Designing a minibinder for an Hpt domain

A phenylalanine near the start of the target's chain offers a binder an aromatic ring to lean on, beside a stretch of leucines and isoleucines bordered by polar and charged side chains. That target is an Hpt domain from Lachnospiraceae, and its partner here is a helical minibinder of 93 residues. Every structure and binding effect described is computed, and none has been measured.

The target sequence: MRKFLLKFLDDKSYADLERTLSEGDYKEAFRAAHTLKGVCQNLSLISIYQVSSQLTEELRNEDTAVPGNPNISDYMSKVTAEYHKTIEAIQELE

The starting binder: SEEDEEEIDELIRQIKELLRRLEDAIDNGAPEDEINEIVEEIFALLYELNDVARQSGVDKNTVIQLVLIYLMIVAPDAHEDEINELMKEVNSN

Computed backbone of the complex, before any changes:
Amino acid sequence: MRKFLLKFLDDKSYADLERTLSEGDYKEAFRAAHTLKGVCQNLSLISIYQVSSQLTEELRNEDTAVPGNPNISDYMSKVTAEYHKTIEAIQELE
Amino acid sequence: SEEDEEEIDELIRQIKELLRRLEDAIDNGAPEDEINEIVEEIFALLYELNDVARQSGVDKNTVIQLVLIYLMIVAPDAHEDEINELMKEVNSN
Repeated sequence: MRKFLLKFLDDKSYADLERTLSEGDYKEAFRAAHTLKGVCQNLSLISIYQVSSQLTEELRNEDTAVPGNPNISDYMSKVTAEYHKTIEAIQELE
Repeated sequence: SEEDEEEIDELIRQIKELLRRLEDAIDNGAPEDEINEIVEEIFALLYELNDVARQSGVDKNTVIQLVLIYLMIVAPDAHEDEINELMKEVNSN
């Protein structure tokens, strides 16, 4: 159980995603979102995988990866909610 | 309510103890019958946790999901259908 949970806790891609979006660095935000999606897929965390996949696709293209795109803020809000639910659940099981 | 939260906390504590027992049994090469009994006890507590959490308006879906994902990795394949069924129920909450 611990090894499975540590993989998610040790991953830095959520923090990188939060930081790079706040900086407006959409290229690095894409890389962070794509990494988070891959970690979640590997761990079978379906809810956060699905929302992080939506965000990844919105950040993939320069036409959509722009300031003020409401889809980016909407998907990131959902990613943030699922991330914190997952962290809280891990802490309860620890 | 405080009583509901205490009941939920106790159920989670019991699930964590059974998960520790399950891991120890697997690591020591226990017979499949022993593994199956521990897994069935975990299911009973997961169903109870889901019921109490729903009735209390407390969201424990992610806790239940994490335990089910772990069971999919370590439990005998005979439990796969019950894992998937409870996962569907929790995802529909």

At the outset, the binder's third helix makes most of the contacts, laying Thr62, Val63, Leu66, Val67, Ile69 and Tyr70 across a surface that includes the target's Met1, Phe4, Ala89, Ile90 and Leu93. Binder residues Lys16 and Lys60 add polar links near the end of the target's chain. All mutations are in the binder, and each mutant is built on and compared with the best design so far, the current lead.

What happens when the third helix takes Gln65→Glu, Ile69→Gly and Met72→Arg? This mutant is predicted to boost binding, and it becomes the current lead. Gln65 had no steady partner, whereas Glu65 rests against the target's Leu45 and Ile46 and hydrogen-bonds to the backbone of Ile46 and Ser47, with a further bond to Ser47. Carboxylates make good acceptors for exposed backbone amides. Arg72 gains a hydrogen bond to target Ser44, while Gly69 gives up most of the isoleucine's contact with Phe4 and Ser44. The new polar bonds may outweigh that loss, though the three mutations cannot be judged separately.

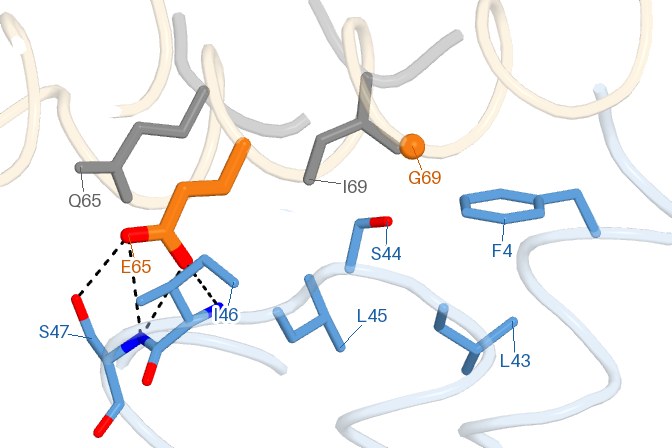
Gln65→Glu and Ile69→Gly beside target Phe4 and Leu43 through Ser47, with old side chains in gray, new ones in orange and target residues in blue. Each close-up shows one of several predicted models, with close polar atoms joined by dashes; some don't hold up in repeat predictions, and the text doesn't count them.

How about Glu23→Asp with Glu80→Gly? Predicted binding is essentially unchanged, so the lead stays. In the first helix, the shorter acid keeps its hydrogen bond to the backbone of target Met1. Position 80, in the fourth helix, has no steady target contact either way.

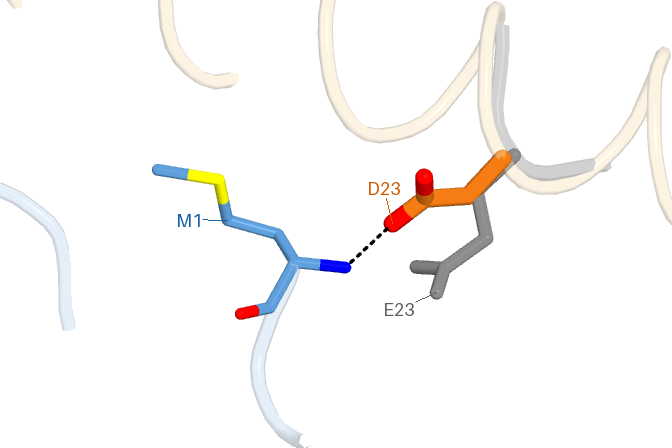
Glu23→Asp beside target Met1.

What do Leu66→Pro and Tyr70→Phe do in the third helix? They are predicted to diminish binding sharply. Pro66 retains several hydrophobic partners but loses target Ala89, and the binder's Thr62 comes away from Thr86 and Ala89. Proline lacks the amide hydrogen that a helix needs, so distortion is a plausible cause. Phe70 still lies against the target's Met1 and Phe4, but without a hydroxyl it loses the bond to Met1's backbone.

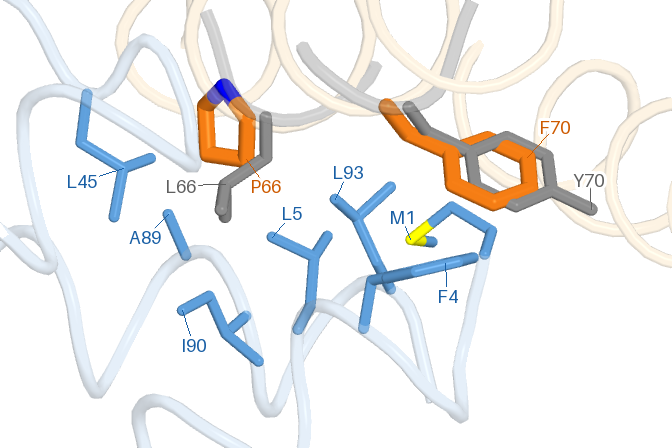
Leu66→Pro and Tyr70→Phe among target Met1, Phe4, Leu5, Leu45, Ala89, Ile90 and Leu93.

And if Tyr70→Phe is paired with Glu65→Asn? The pair is predicted to diminish binding. Shorter and neutral, Asn65 only grazes target Ser44 and makes none of the glutamate's bonds to Ile46 and Ser47. Phe70 again lacks the bond to Met1, so either loss could be responsible.

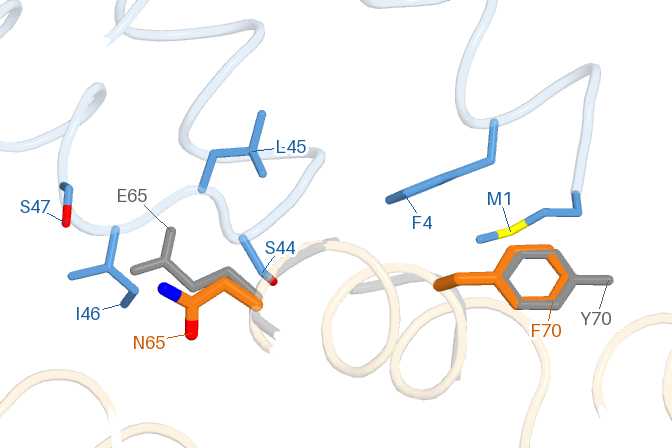
Glu65→Asn and Tyr70→Phe with target Met1, Phe4 and Ser44 through Ser47.

What should we expect from Glu2→Gln and Ile73→Glu? A boost in binding is predicted, and both pass into the current lead. Position 73, in the third helix, trades hydrophobic contact with target Phe4 for a salt bridge to Lys7. Position 2 has no steady target contact before or after, which makes the new charge pair the likelier explanation.

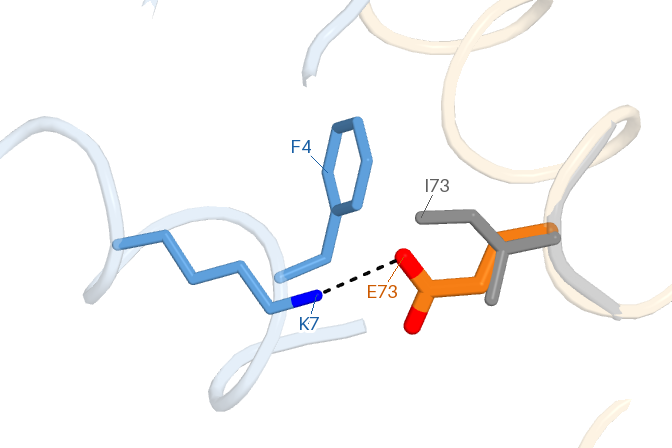
Ile73→Glu near target Phe4 and Lys7.

Where do Thr62→Ala and Asn91→His take us? They are predicted to boost binding and are carried forward in the current lead. Thr62 sat against the target's Thr86 and Ala89, which the smaller alanine merely brushes. In the fourth helix, His91 lies against target Ile46 and Ser47, where asparagine touched the first and hydrogen-bonded to the second. These contacts offer no clear reason for the gain.

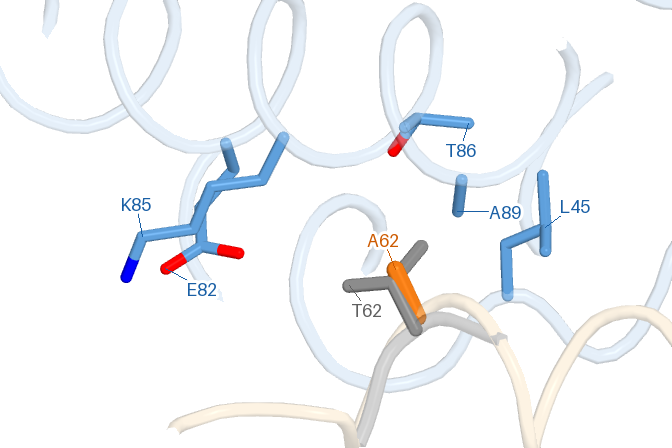
Thr62→Ala facing target Lys85, Thr86 and Ala89.

What of Glu23→Phe with Val63→Lys? This combination is predicted to diminish binding. Phe23 loses the bond to target Met1. Lys63 forms a salt bridge with target Glu92, but the binder's Lys60 loses its own bridge to that residue, and the valine's contact with Leu93 disappears. One charge pair seems simply to replace another, at the cost of other contacts.

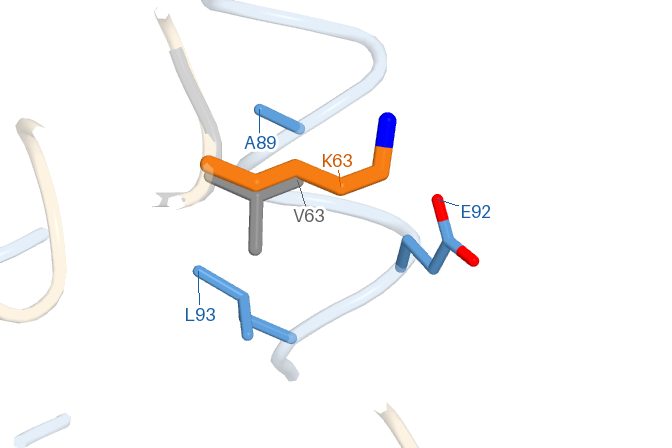
Val63→Lys beside target Ala89, Glu92 and Leu93.

How does a mutant with Glu23→Pro and Glu65→Gly fare? It too is predicted to diminish binding. Pro23 has no steady hold on target Met1, and Gly65 has no side chain to engage Leu45, Ile46 or Ser47. Two polar attachments vanish together, and both new residues tend to destabilize helices.

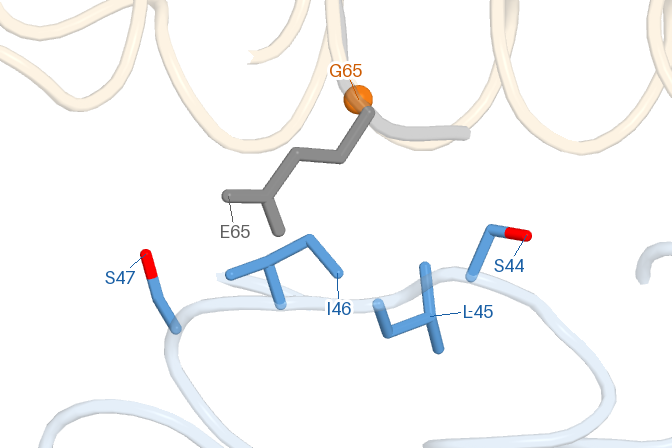
Glu65→Gly opposite target Ser44 through Ser47.

Suppose we combine Glu23→Phe, Glu65→Asn and Arg72→Ser? The mutant is predicted to diminish binding greatly. Phe23 hardly meets target Met1, Asn65 only skims the stretch from Ser44 to Ser47, and Ser72 loses the arginine's bond to Ser44. Removing hydrogen bonds at three positions at once probably explains the size of the drop.

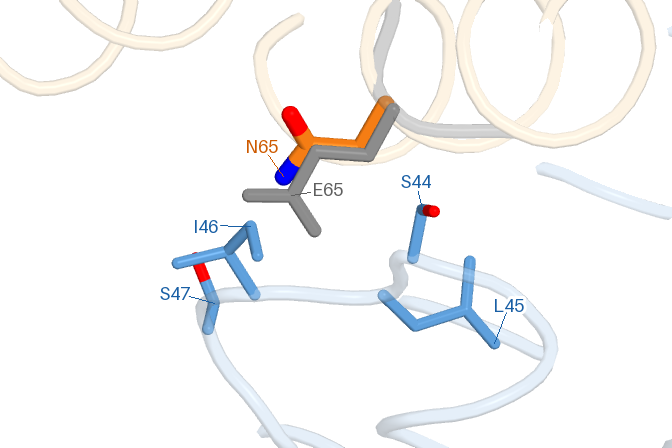
Glu65→Asn alongside target Ser44 through Ser47.

What comes of two tyrosines, Ile12→Tyr and Glu65→Tyr? They are predicted to diminish binding. Tyr65 keeps contact with the target's Leu45 and Ile46 but none of the hydrogen bonds, suggesting that covering this spot is not enough. Tyr12, in the first helix, settles against target Glu92, which isoleucine scarcely reached, while the salt bridge from binder Lys60 is lost.

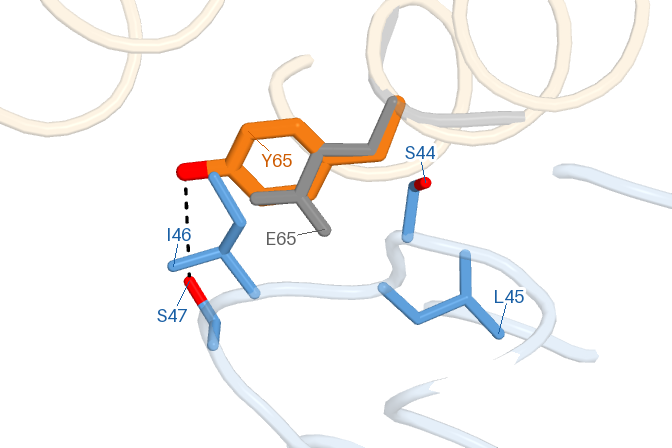
Glu65→Tyr with target Ser44 through Ser47.

What about Lys16→Leu and Val63→Ala? Predicted binding holds about level, and the lead is retained. Leu16 still touches target Leu93 but gives up the lysine's bonds to the backbone of Glu92 and Glu94. Ala63 only brushes Ala89 and Leu93, where valine made firmer contact. Those bonds may be worth little because a chain end is often mobile and exposed to water.

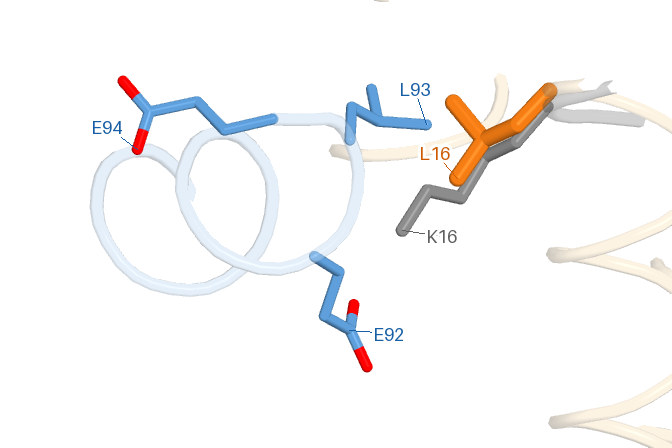
Lys16→Leu near target Glu92, Leu93 and Glu94.

And Lys16→Ala together with Glu23→Asp? Again, no real change in binding is predicted. Ala16 keeps only the contact with target Leu93, and Asp23 preserves the bond to Met1. A second replacement of Lys16 without evident cost strengthens the inference that its hydrogen bonds are dispensable.

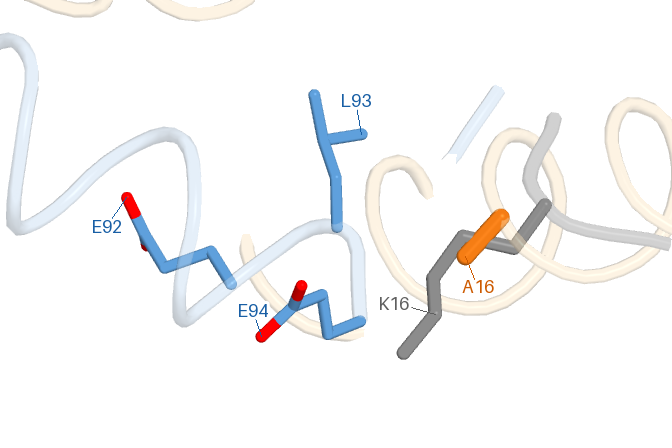
Lys16→Ala facing target Glu92, Leu93 and Glu94.

What follows from Ala62→Leu and Glu65→Met? These mutations are predicted to diminish binding. Leu62 reaches target Lys85, but the binder's Asp59 loses its salt bridge to that lysine. Met65 is roughly as long as glutamate, yet it touches only Ile46 and makes no hydrogen bonds. Length alone appears insufficient at position 65, although the lost bridge may also matter.

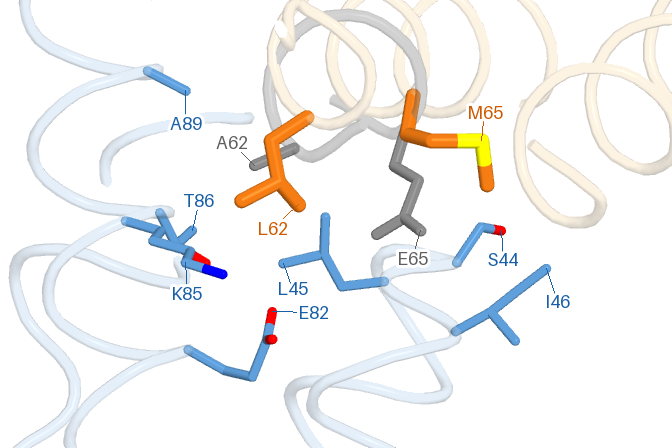
Glu65→Met and Ala62→Leu with target Ser44, Leu45, Ile46, Lys85, Thr86 and Ala89.

How do Glu23→Asp and Gln55→Arg compare with the lead? They leave predicted binding much as it was. Asp23 once more bonds to the backbone of target Met1, and position 55, in the second helix, finds no steady partner as either residue.

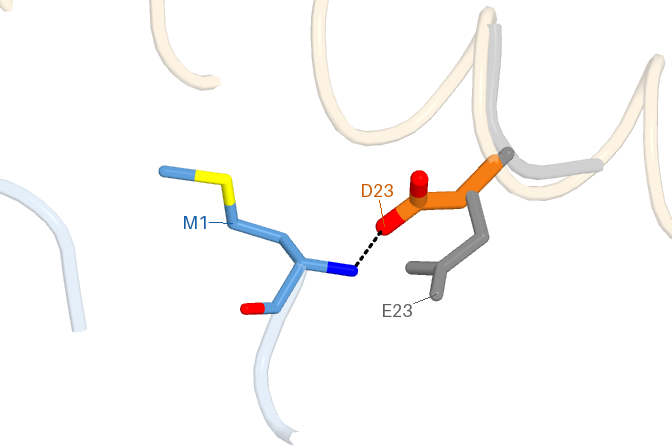
Glu23→Asp next to target Met1.

What if two side chains are shortened, with Glu65→Asp and Leu66→Val? The change is predicted to diminish binding. Asp65 keeps the charge but loses the hydrogen bonds to target Ile46 and Ser47, presumably for lack of reach. Val66 retains only Leu93 of the leucine's partners, letting go of Leu45, Ala89 and Ile90. The binder's Tyr70 also loses its bond to Met1.

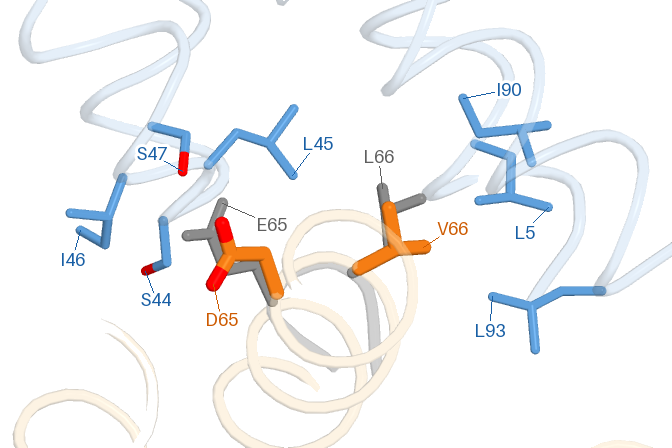
Leu66→Val and Glu65→Asp among target Leu5, Ser44 through Ser47, Ile90 and Leu93.

What is the effect of Leu66→Phe with Glu73→Ile? It is predicted to diminish binding severely. Phe66 actually broadens its contacts, adding the target's Phe4, Leu5, Phe8 and Thr86 while losing Ala89. Ile73 returns to Phe4 and surrenders the salt bridge to Lys7. That loss probably contributes, and the ring may fit awkwardly, though the contacts do not show this. Touching more of the target does not guarantee a better prediction.

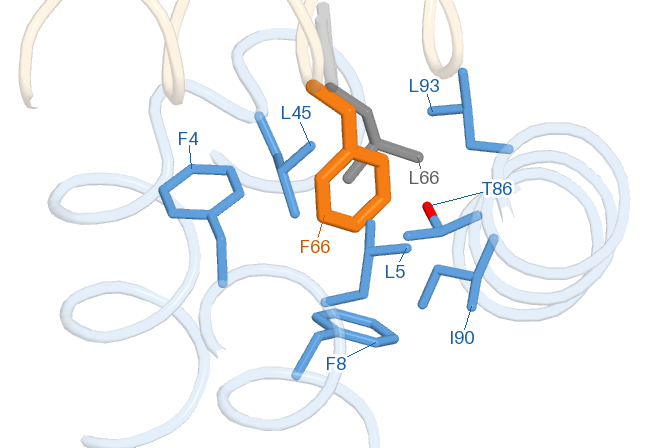
Leu66→Phe amid target Phe4, Leu5, Phe8, Leu45, Thr86, Ile90 and Leu93.

What do we get from Asp27→Glu, Glu32→Asp and Asp51→Arg? Binding is predicted to stay about the same. These positions in the first and second helices make no steady target contact before or after, which is probably why even a charge reversal passes unnoticed.

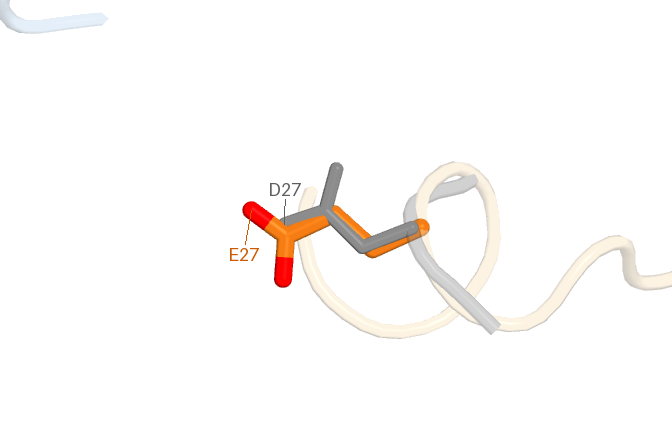
Asp27→Glu, with no target residue near enough to be drawn.

How about Arg72→Gln and Glu73→Trp? Together they are predicted to diminish binding. Gln72 loses the hydrogen bond to target Ser44. Trp73 spreads over Lys3, Phe4 and Lys7 but cannot form a salt bridge. The added surface apparently fails to repay the two polar links.

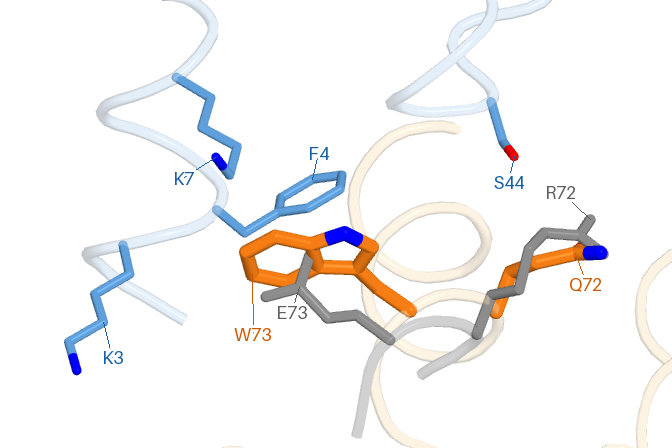
Glu73→Trp and Arg72→Gln with target Lys3, Phe4, Lys7 and Ser44.

And what of Glu23→Asp with Ala62→Ile? Predicted binding barely shifts, and the lead stands. Asp23 keeps its bond to target Met1, while Ile62 rests on Lys85, Thr86 and Ala89. Position 62 evidently can hold a larger side chain, but the extra contact brings no apparent benefit.

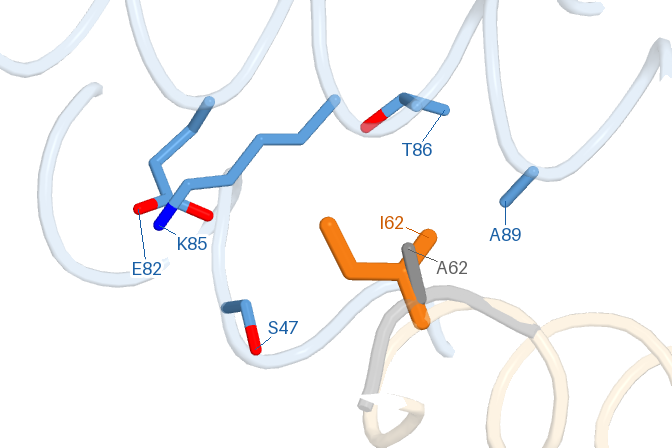
Ala62→Ile against target Lys85, Thr86 and Ala89.

The best design overall therefore carries Glu2→Gln, Thr62→Ala, Gln65→Glu, Ile69→Gly, Met72→Arg, Ile73→Glu and Asn91→His. It is predicted to bind far better than the starting binder, and its interface is modelled with confidence.

Its sequence: SQEDEEEIDELIRQIKELLRRLEDAIDNGAPEDEINEIVEEIFALLYELNDVARQSGVDKNAVIELVLGYLREVAPDAHEDEINELMKEVHSN

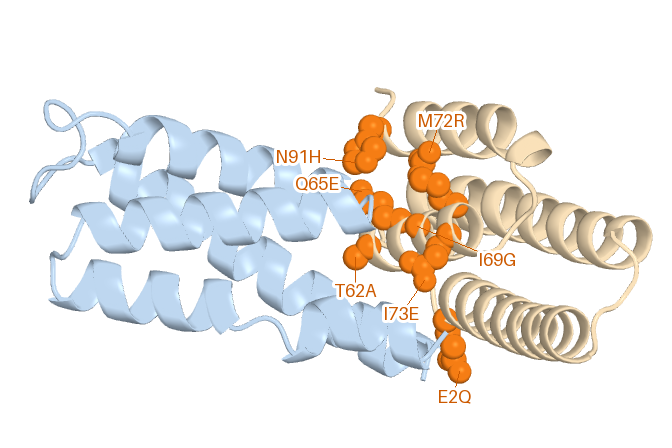
The final complex, with the target in pale blue, the binder in pale orange and side chains that differ from the start as orange spheres.

So what does this target want from a binder? The predictions favor a helix with a hydrophobic center and well-placed polar side chains around it. Leu66 supplies that center against the target's Leu45, Ala89, Ile90 and Leu93, with Val63 and Val67 alongside. Position 65 favors glutamate, which has both the reach and the acceptors for the backbone of target Ile46 and Ser47. Every mutant replacing it fares worse, though each also carries other changes.

Around these, the favored binder has Glu73 paired with target Lys7, Arg72 bonded to Ser44, and Tyr70 covering Phe4 while bonding to Met1. Either acid serves at binder position 23. Its Asp59 and Lys60 bridge to the target's Lys85 and Glu92, and its Met87 and His91 rest on Ile46. Position 16 is forgiving, and position 62 accepts alanine or isoleucine. The predictions argue against proline in the contact helices, against resizing Leu66, and against trading the polar links at 65, 72 and 73 for hydrophobic bulk or shorter side chains.